Client: How does a small protein grip a surface that mixes exposed hydrocarbon with lysines and arginines? The target is citrate lyase holo-[acyl-carrier protein] synthase from Periweissella beninensis.

The target sequence: MIDIFSQGEPQNVITVLANKDWRNQQQQFLLRQNQHATLLSLKLNIPGSIKNNDYLSNLFVQGYQQISKQLKLANCIVIDKVLQVKRATGPEAILVIDTTGEQLKKISIQFEDESKLGRIFDVDVITQNNTQLSRTQLGYSPRSCYVCGANAKVCARSQCHSMQLIKNFLNKIYRDEISQNEIKNNC

The starting minibinder: MTLAEIAEVIYKELEKNYEVIDFDVDDFRDDDDDYIEFILLVKKNGKEVQVRFEINDEFEFTKVKE

Backbone model:
């Protein structure tokens, strides 16, 4: 059985929050340089100290390719991007897109809710007033927990799932979405 | 004060009383609410427990649940 958390440099809260400090600065910089654009920020929603390795980078690239296709189909022009696939604190992208926050949030929600890989992503839409658009402000249902389907915020606050149970679920996603494709390609 | 500097303060305090085994960090960001939640898996008196903390937009942290 593949354990996608078996490799990688263990991170801690300090390094993860330092990466968040960096991300906030990048987002502010990109918005200043592109005053009519909206940002799409992509990262994995995973627990534990292993935030990246070859398995996790592959999961990210596959999901990134899926949402990139959705952006192209919606005629969303990507002006600029910051892409960090191999960083130990997690793979991520920030896309600068010439469209409205409402259109990007619709695409992000569709990706997060309807793609099996999309469910394990956090896709944030950041507007020129440097705020994230929320689902409920736009009339969409709140995010669902990808393990149990309950409200994700309520599920997290109640600690319904151990970190190991969540990791076991993510191992299953990898088998179903990545390893199955590798088996097909080899046959 | 950066988020990384806040995390160092938190870890120094936690290490006085807990052995930290693992963690999870979530952002809850929307118009009404901007905070970071983290869950630490710690060893306390030989037992594994989860401790939840929040950092608000004023960089104050509170222990919410054990």
């Amino acid at each position: 059985m593949i354990d996608i958390f078996s490799q990688g440099e263990p991170q801690n809260v300090i390094t993860v929050l330092a990466n968040k400090d960096w991300r906030n600065q990048q987002q502010q910089f990109l918005l200043r340089q592109n005053q009519h654009a909206t940002l799409l920020s992509l990262k994995l929603n995973i627990p534990g100290s292993i935030k990246n390795n070859d398995y996790l980078s592959n999961l990210f690239v596959q999901g990134y390719q899926q949402i990139s296709k959705q952006l192209k189909l919606a005629n969303c022009i990507v002006i600029d991007k910051v892409l960090q696939v191999k960083r130990a604190t997690g793979p991520e992208a920030i896309l600068v897109i010439d469209t409205t926050g409402e259109q990007l949030k619709k695409i992000s929600i569709q990706f997060e809710d309807e793609s099996k890989l999309g469910r394990i992503f956090d896709v944030d839409v950041i507007t020129q007033n440097n705020t994230q658009l929320s689902r409920t402000q736009l009339g969409y249902s709140p995010r669902s927990c990808y393990v149990c389907g309950a409200n994700a915020k309520v599920c997290a606050r109640s600690q319904c799932h151990s970190m190991q149970l969540i990791k076991n679920f993510l191992n299953k996603i990898y088998r179903d979405e990545i390893s199955q494709n590798e088996i097909k390609n080899n046959c | 004060m950066t988020l990384a500097e806040i995390a160092e303060v938190i870890y120094k305090e936690l290490e006085k009383n807990y052995e930290v085994i693992d963690f999870d960090v979530d952002d809850f960001r929307d118009d009404d609410d901007d905070y970071i939640e983290f869950i630490l898996l710690v060893k306390k008196n030989g037992k594994e427990v989860q401790v939840r903390f929040e950092i608000n937009d004023e960089f104050e942290f509170t222990k919410v649940k054990e």

Consultant: It has to cover the nonpolar patches without stranding nearby charges. All structures and binding outcomes here are computed estimates, not measurements. Each mutant is compared with the parent, the best design so far.

Client: Start with F23W/D31I. Binder Phe23 lies against target Val13, Val16 and neighboring loops, while binder Asp31 hydrogen-bonds to target Gln137.

Consultant: The pair is predicted to strengthen binding and becomes the parent. Trp23 keeps the valine contacts and adds a hydrogen bond to the backbone of target Gln11, while Ile31 only grazes Gln137. Either swap could be responsible.

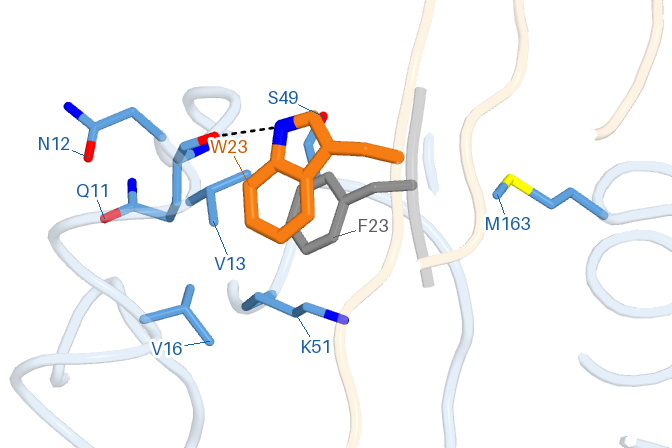
F23W beside target Gln11, Val13 and Val16, with the old side chain gray, the new one orange and target residues blue. These views use one predicted model apiece and draw its polar contacts as dashes; the discussion ignores those that don't recur across predictions.

Client: What about T2L/W23F/R29H? Binder Thr2 hydrogen-bonds to target Asp21, Trp23 sits as described, and binder Arg29 reaches target Gln27 and Gln132.

Consultant: This is predicted to be advantageous and is carried forward. Leu2 hardly meets the target, Phe23 regains its backbone hydrogen bond with target Gly48, and His29 stays against Gln132. Tryptophan therefore looks dispensable, and trimming arginine may suit this basic surface.

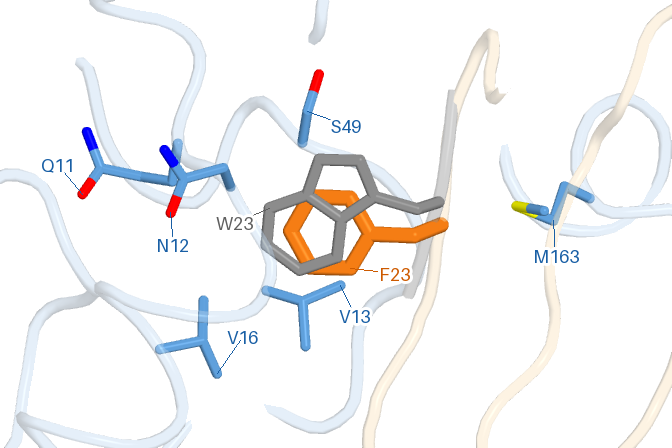
W23F among target Val13, Val16 and Ser49.

Client: And E8K/V25I/Y35F? Binder Glu8 touches target Ile14 near Asp21, binder Val25 meets target Val13 and Leu17, and binder Tyr35 lies along target Lys153 and Arg157, hydrogen-bonding to the latter.

Consultant: They are predicted to be tolerated, without gain, so the parent stays. Lys8 forms a salt bridge with Asp21, Ile25 adds target Val16, and Phe35 keeps both neighbors without the hydrogen bond. Gains and losses may cancel.

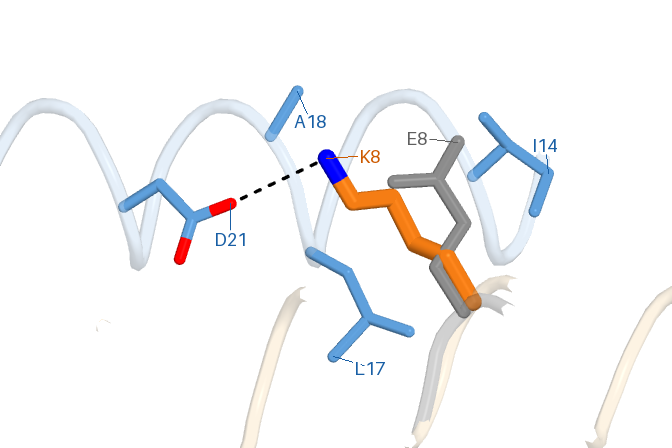
E8K near target Ile14, Leu17 and Asp21.

Client: Take D27Y/D33Q/I39A/Q50M. Binder Asp27 pairs with target Lys20, and binder Asp33 with target Lys153 and Arg157. Binder Ile39 brushes target Gln159 and Met163, where binder Gln50 makes hydrogen bonds.

Consultant: Binding is predicted to weaken. Tyr27 rests on target Leu17 and Lys20, Met50 meets Met163, Ala39 hardly touches it, and Gln33 loses contact. The new nonpolar contacts probably cannot repay the lost salt bridges and hydrogen bonds.

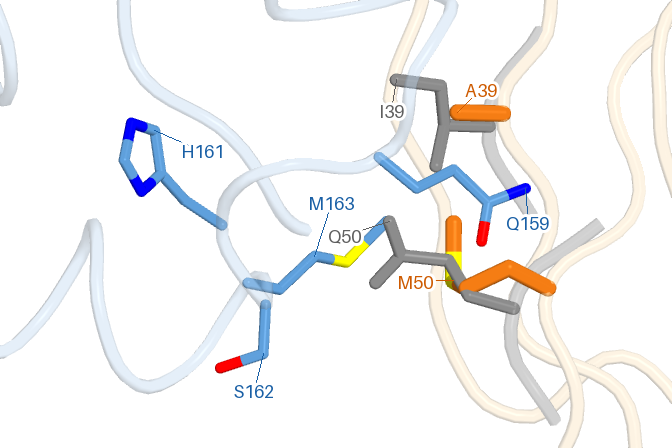
Q50M and I39A near target Gln159 and Met163.

Client: What of D24M/D26G/Y35A/R52M? Binder Asp24 touches target Pro47 and pairs with Lys51, and binder Asp26 sits near target Asp122. Binder Tyr35 and Arg52 both lean on target Arg157.

Consultant: The set is predicted to be severely damaging. Met24 reaches target Met163 and Ile166, and Met52 stays on Arg157, but Gly26 and Ala35 hold nothing. Losing the ring and the Lys51 salt bridge likely outweighs relieving repulsion between like charges.

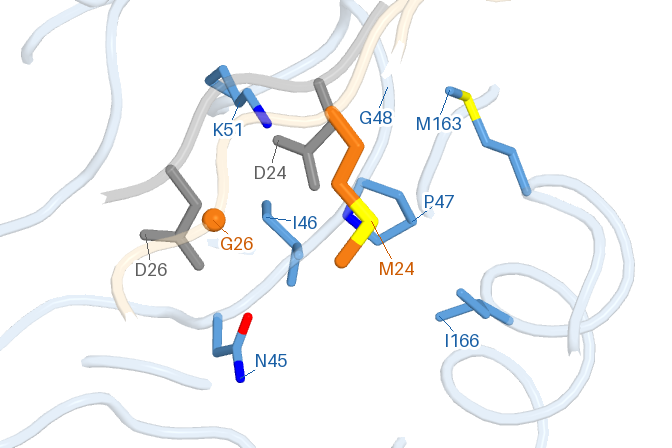
D24M and D26G, with target Pro47, Lys51 and Met163.

Client: How about E8K/Y11V? On the binder's helix, Glu8 touches target Ile14 and Tyr11 touches target Val13.

Consultant: Together they are predicted to weaken binding. Lys8 makes no salt bridge here, and Val11 contacts both Val13 and Ile14. Since E8K appeared in a tolerated mutant, suspicion falls on the valine, which may cover this patch less well than a ring.

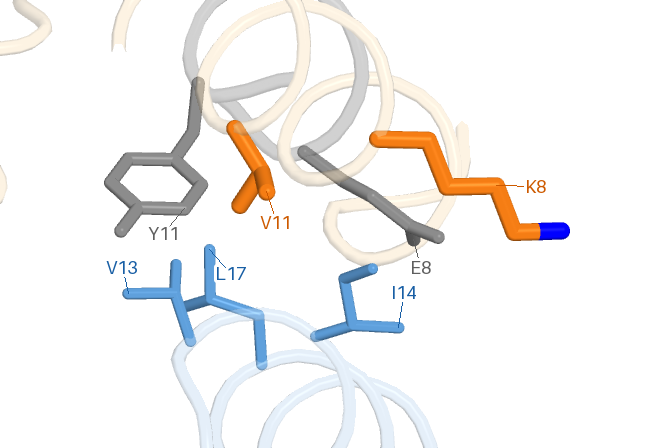
Y11V and E8K against target Val13, Ile14 and Leu17.

Client: Consider A4N/Y35E. Binder Ala4 skims target Leu17, Lys20 and Asp21, and binder Tyr35 still covers target Lys153 and Arg157.

Consultant: This mutant is predicted to weaken binding greatly. Asn4 settles against target Leu17 and Ala18, and Glu35 forms a salt bridge with Arg157. Charge pairing may be a poor substitute for a ring lying along those long side chains.

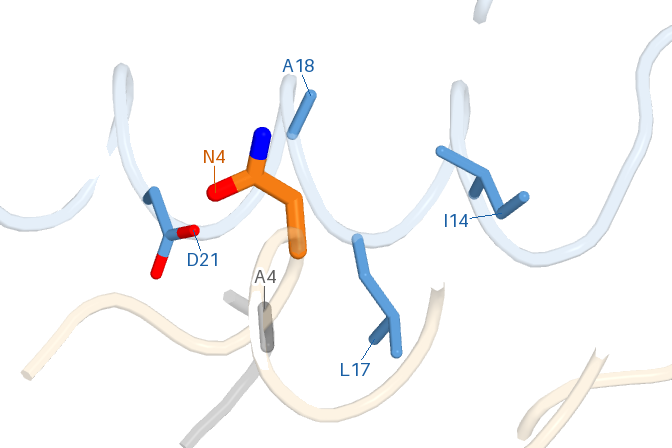
A4N near target Leu17, Ala18 and Asp21, with the old binder laid onto the new pose.

Client: And E8K/V25I/F38V/R52S? Binder Glu8 touches target Ile14, binder Val25 and Phe38 share target Val13 and Leu17, and binder Arg52 presses on target Arg157 and Gln159.

Consultant: These are predicted to be advantageous, giving a new parent. Lys8 stays on Ile14, Ile25 adds target Val16, Val38 keeps only Val13, and Ser52 just reaches Gln159. The smaller Val38 may make room for Ile25. Removing the repulsion with Arg157 may also help, though that did not rescue the mutant containing R52M.

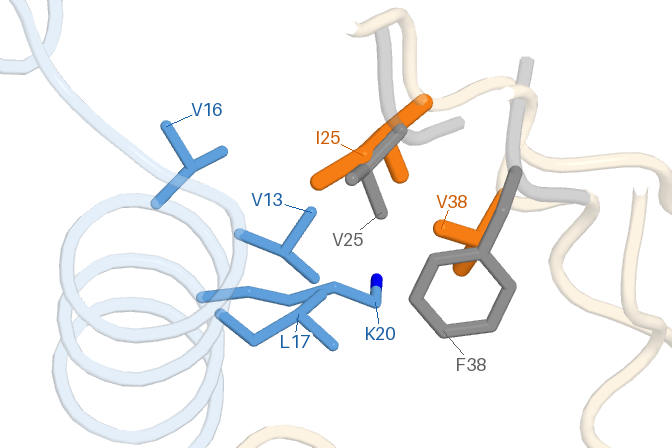
V25I and F38V by target Val13, Val16 and Leu17.

Client: What happens with D22N/D30S/I39W/E54M? Binder Asp22 pairs with target Lys167 and hydrogen-bonds to the Ser49 backbone. Binder Asp30 hydrogen-bonds to target Thr136, binder Ile39 touches target Met163, and binder Glu54 pairs with target Arg157.

Consultant: They are predicted to be damaging. Trp39 finds Arg157 and Gln159 on the target, but Asn22 and Ser30 scarcely touch it and Met54 lets go. Binder Phe23 also loses its backbone hydrogen bond. Stripping these acids probably loosens the polar anchors.

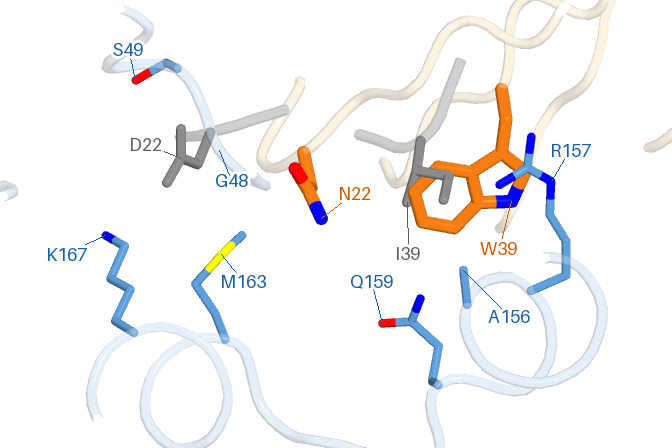
D22N and I39W, with target Ser49, Arg157, Met163 and Lys167.

Client: Try A7L/H29E/D30Y. Binder Ala7 nestles against target Val13 and Ile14, while binder His29 and Asp30 hydrogen-bond to target Gln132 and Thr136, respectively.

Consultant: The combination is predicted to be highly damaging. No reliable binding arrangement emerges, so new contacts cannot be described. Leucine may crowd the helix interface, but either other swap could be at fault.

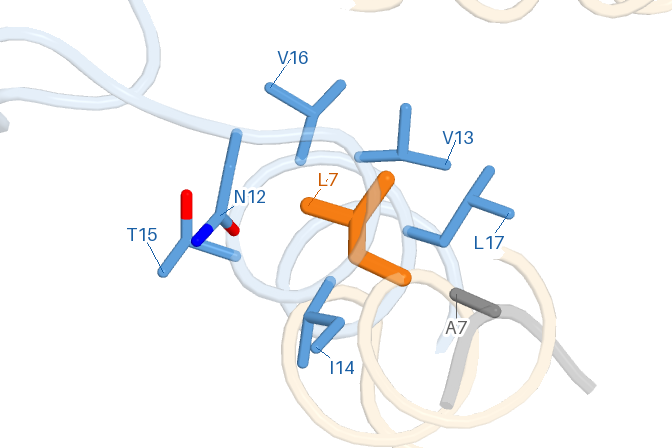
A7L near target Val13 and Ile14, with the mutant laid onto the parent's pose.

Client: What about L40T/L41M/Q50E? Binder Leu40 and Leu41 graze target Val13 and Met163, respectively, and binder Gln50 rests on target Gln159.

Consultant: Binding is predicted to weaken. Thr40 and Glu50 keep similar contacts, Met41 has none, and binder Asp33 loses its salt bridge with target Lys153. The swapped residues' own contacts explain little here.

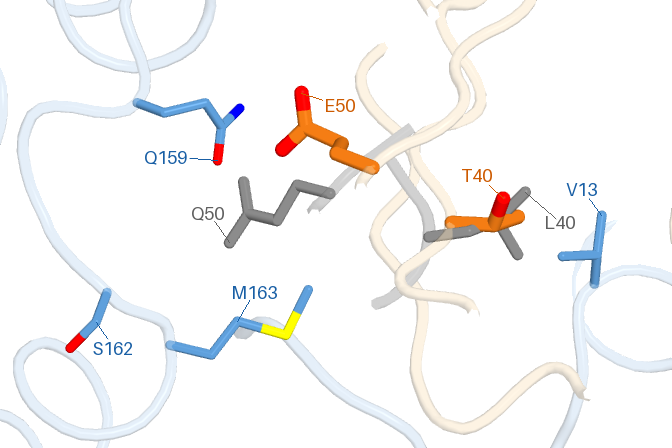
Q50E and L40T, with target Val13, Gln159 and Met163.

Client: And Y11N/D22L/D24H/D30N? Binder Tyr11 now spans target Asn12, Val13 and Ile14, with a hydrogen bond to the Val13 backbone. Binder Asp22, Asp24 and Asp30 hold target Lys167, Lys51 and Thr136, respectively.

Consultant: This is predicted to weaken binding sharply. Asn11 keeps only Ile14, Leu22 keeps only target Met163, and His24 and Asn30 make glancing contacts. Giving up the ring and the salt bridges together is the likely cost.

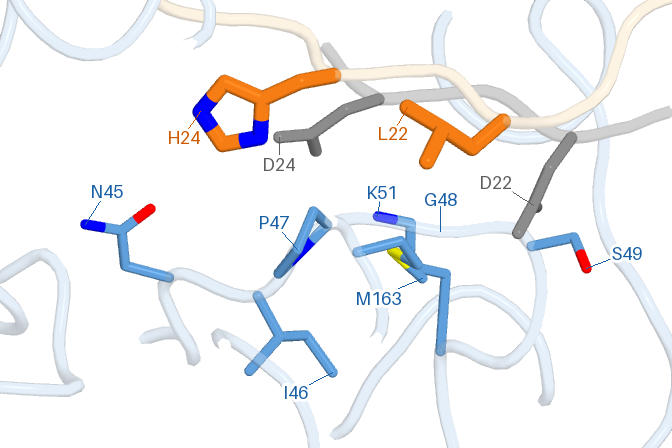
D22L and D24H near target Pro47, Ser49 and Lys51.

Client: Take A7E/D24P/D27N/K65G. Binder Ala7 faces target Val13 and Ile14, binder Asp24 and Asp27 pair with target Lys51 and Lys20, and binder Lys65 hydrogen-bonds to the backbone of target Ser158.

Consultant: These are predicted to be severely damaging, and the complex cannot be modelled with confidence. Glutamate would put charge against a nonpolar patch, and proline could distort the binder's strand, but both explanations are conjecture.

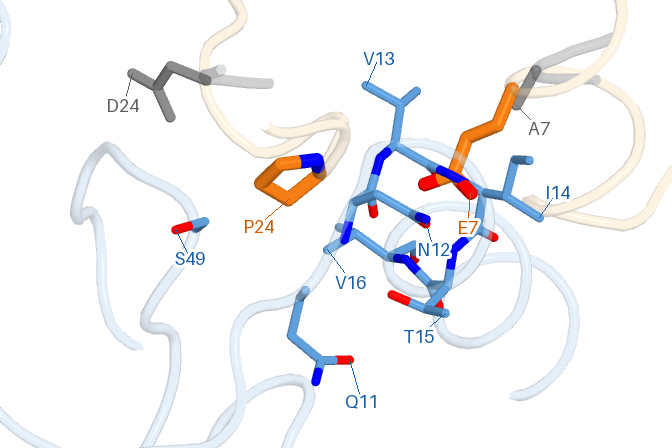
D24P and A7E, with target Val13, Ile14 and Ser49 and the mutant laid onto the parent's pose.

Client: How does D30E/I55L fare? Binder Asp30 hydrogen-bonds to target Thr136, and binder Ile55 brushes target Leu17.

Consultant: The pair is predicted to weaken binding drastically, leaving no dependable placement on the target. A longer acid might miss Thr136, or leucine might disturb the binder's own packing.

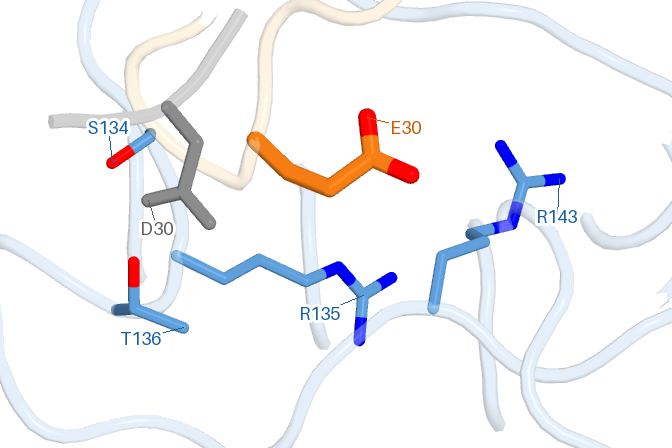
D30E near target Ser134 and Thr136, with the mutant laid onto the parent's pose.

Client: What of N17S/Y35F/E37L/V64T? Binder Asn17 and Val64 have no stable target contact, binder Tyr35 covers target Lys153 and Arg157, and binder Glu37 skirts target Ala156, Arg157 and Gln159.

Consultant: The set is predicted to strengthen binding and becomes the parent. Phe35 keeps the ring contacts, Leu37 settles on Ala156, and binder Asp30 gains a salt bridge with Lys153. Ser17 and Thr64 stay clear of the target. Leucine plausibly suits the nonpolar alanine, though no mutant isolates it.

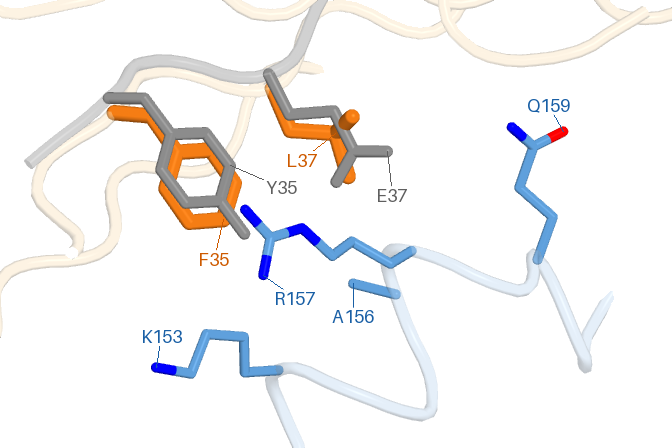
Y35F and E37L against target Lys153, Ala156 and Arg157.

Client: And D33E/I55L? Binder Asp33 bridges target Lys153 and Arg157, while binder Ile55 lightly touches target Leu17.

Consultant: This is predicted to be damaging. Glu33 keeps both salt bridges, but Leu55 loses contact, and the binder's helix loses contacts at target Asn12 and Val13. Both mutants containing I55L suffer, hinting that Ile55 supports the fold.

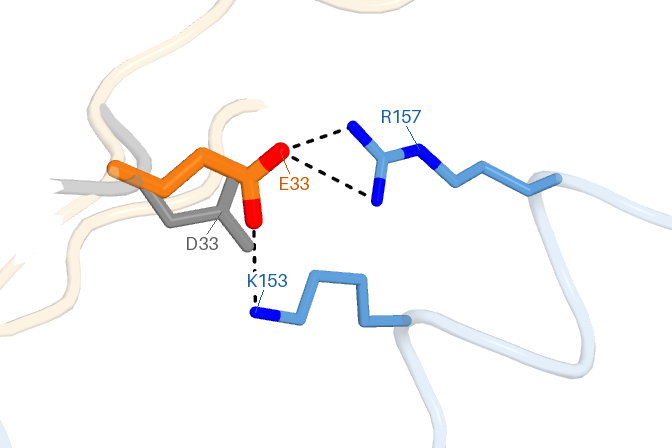
D33E facing target Lys153 and Arg157.

Client: Consider H29F/D30Y/F35L/L41M. Binder His29 hydrogen-bonds to target Gln132, binder Asp30 holds target Thr136 and Lys153, binder Phe35 covers Lys153 and Arg157, and binder Leu41 grazes target Met163.

Consultant: Binding is predicted to weaken greatly. Phe29 moves to target Ala156, Tyr30 and Met41 lack lasting contacts, and Leu35 hardly reaches Arg157. The lost ring and polar links probably both matter.

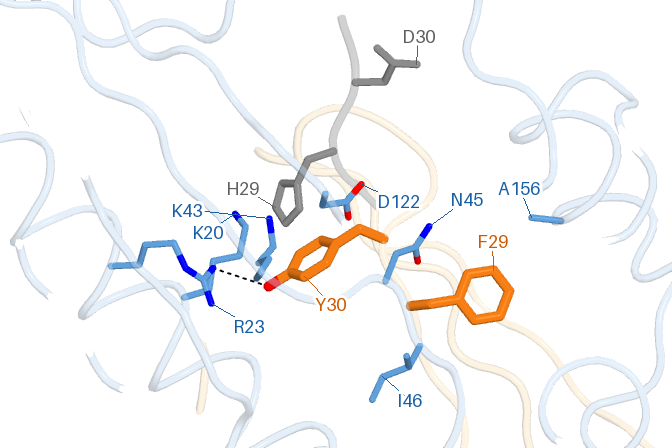
D30Y and H29F, with target Lys20, Asp122 and Ala156 and the old binder laid onto the new pose.

Client: Which design comes out best overall?

Consultant: The parent made by N17S/Y35F/E37L/V64T, which also carries T2L/E8K/V25I/R29H/D31I/F38V/R52S. Its modelled interface is confident, and it is predicted to bind far better than the start.

Its sequence: MLLAEIAKVIYKELEKSYEVIDFDIDDFHDIDDDFILVILLVKKNGKEVQVSFEINDEFEFTKTKE

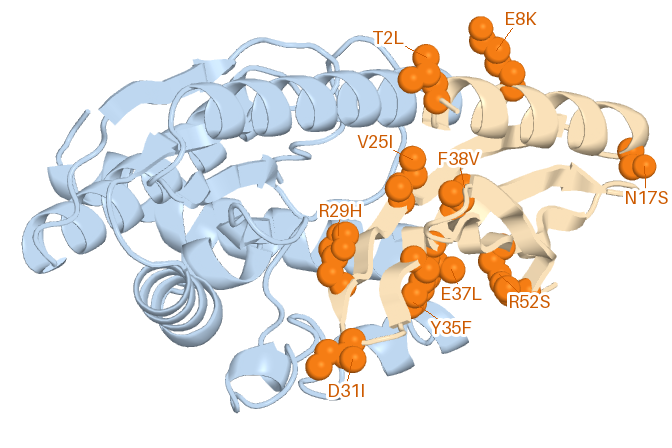
The final complex, with the target pale blue, the binder pale orange and side chains that differ from the start as orange spheres.

Client: So what does this target want?

Consultant: The predictions favor nonpolar cover for target Val13, Ile14, Val16 and Leu17, supplied by the binder's Leu3, small Ala7, aromatic Tyr11 and Phe23, and branched Ile25. They also favor an aromatic ring at binder position 35 along target Lys153 and Arg157, with no need for a hydroxyl, and perhaps binder Leu37 on target Ala156.

Around those patches, they favor acids on the binder: Asp22 for target Lys167, Asp24 by Pro47 and Lys51, Asp27 for Lys20, Asp30 for Thr136 and Lys153, and Asp33 and Glu54 for Arg157. Binder Gln50 adds a hydrogen bond to target Gln159.

They argue against removing those acids, lengthening Asp30, enlarging Ala7, losing the rings at binder positions 11 and 35, or replacing Ile55 with leucine. Every mutant combines several swaps, so each single-position preference remains an inference.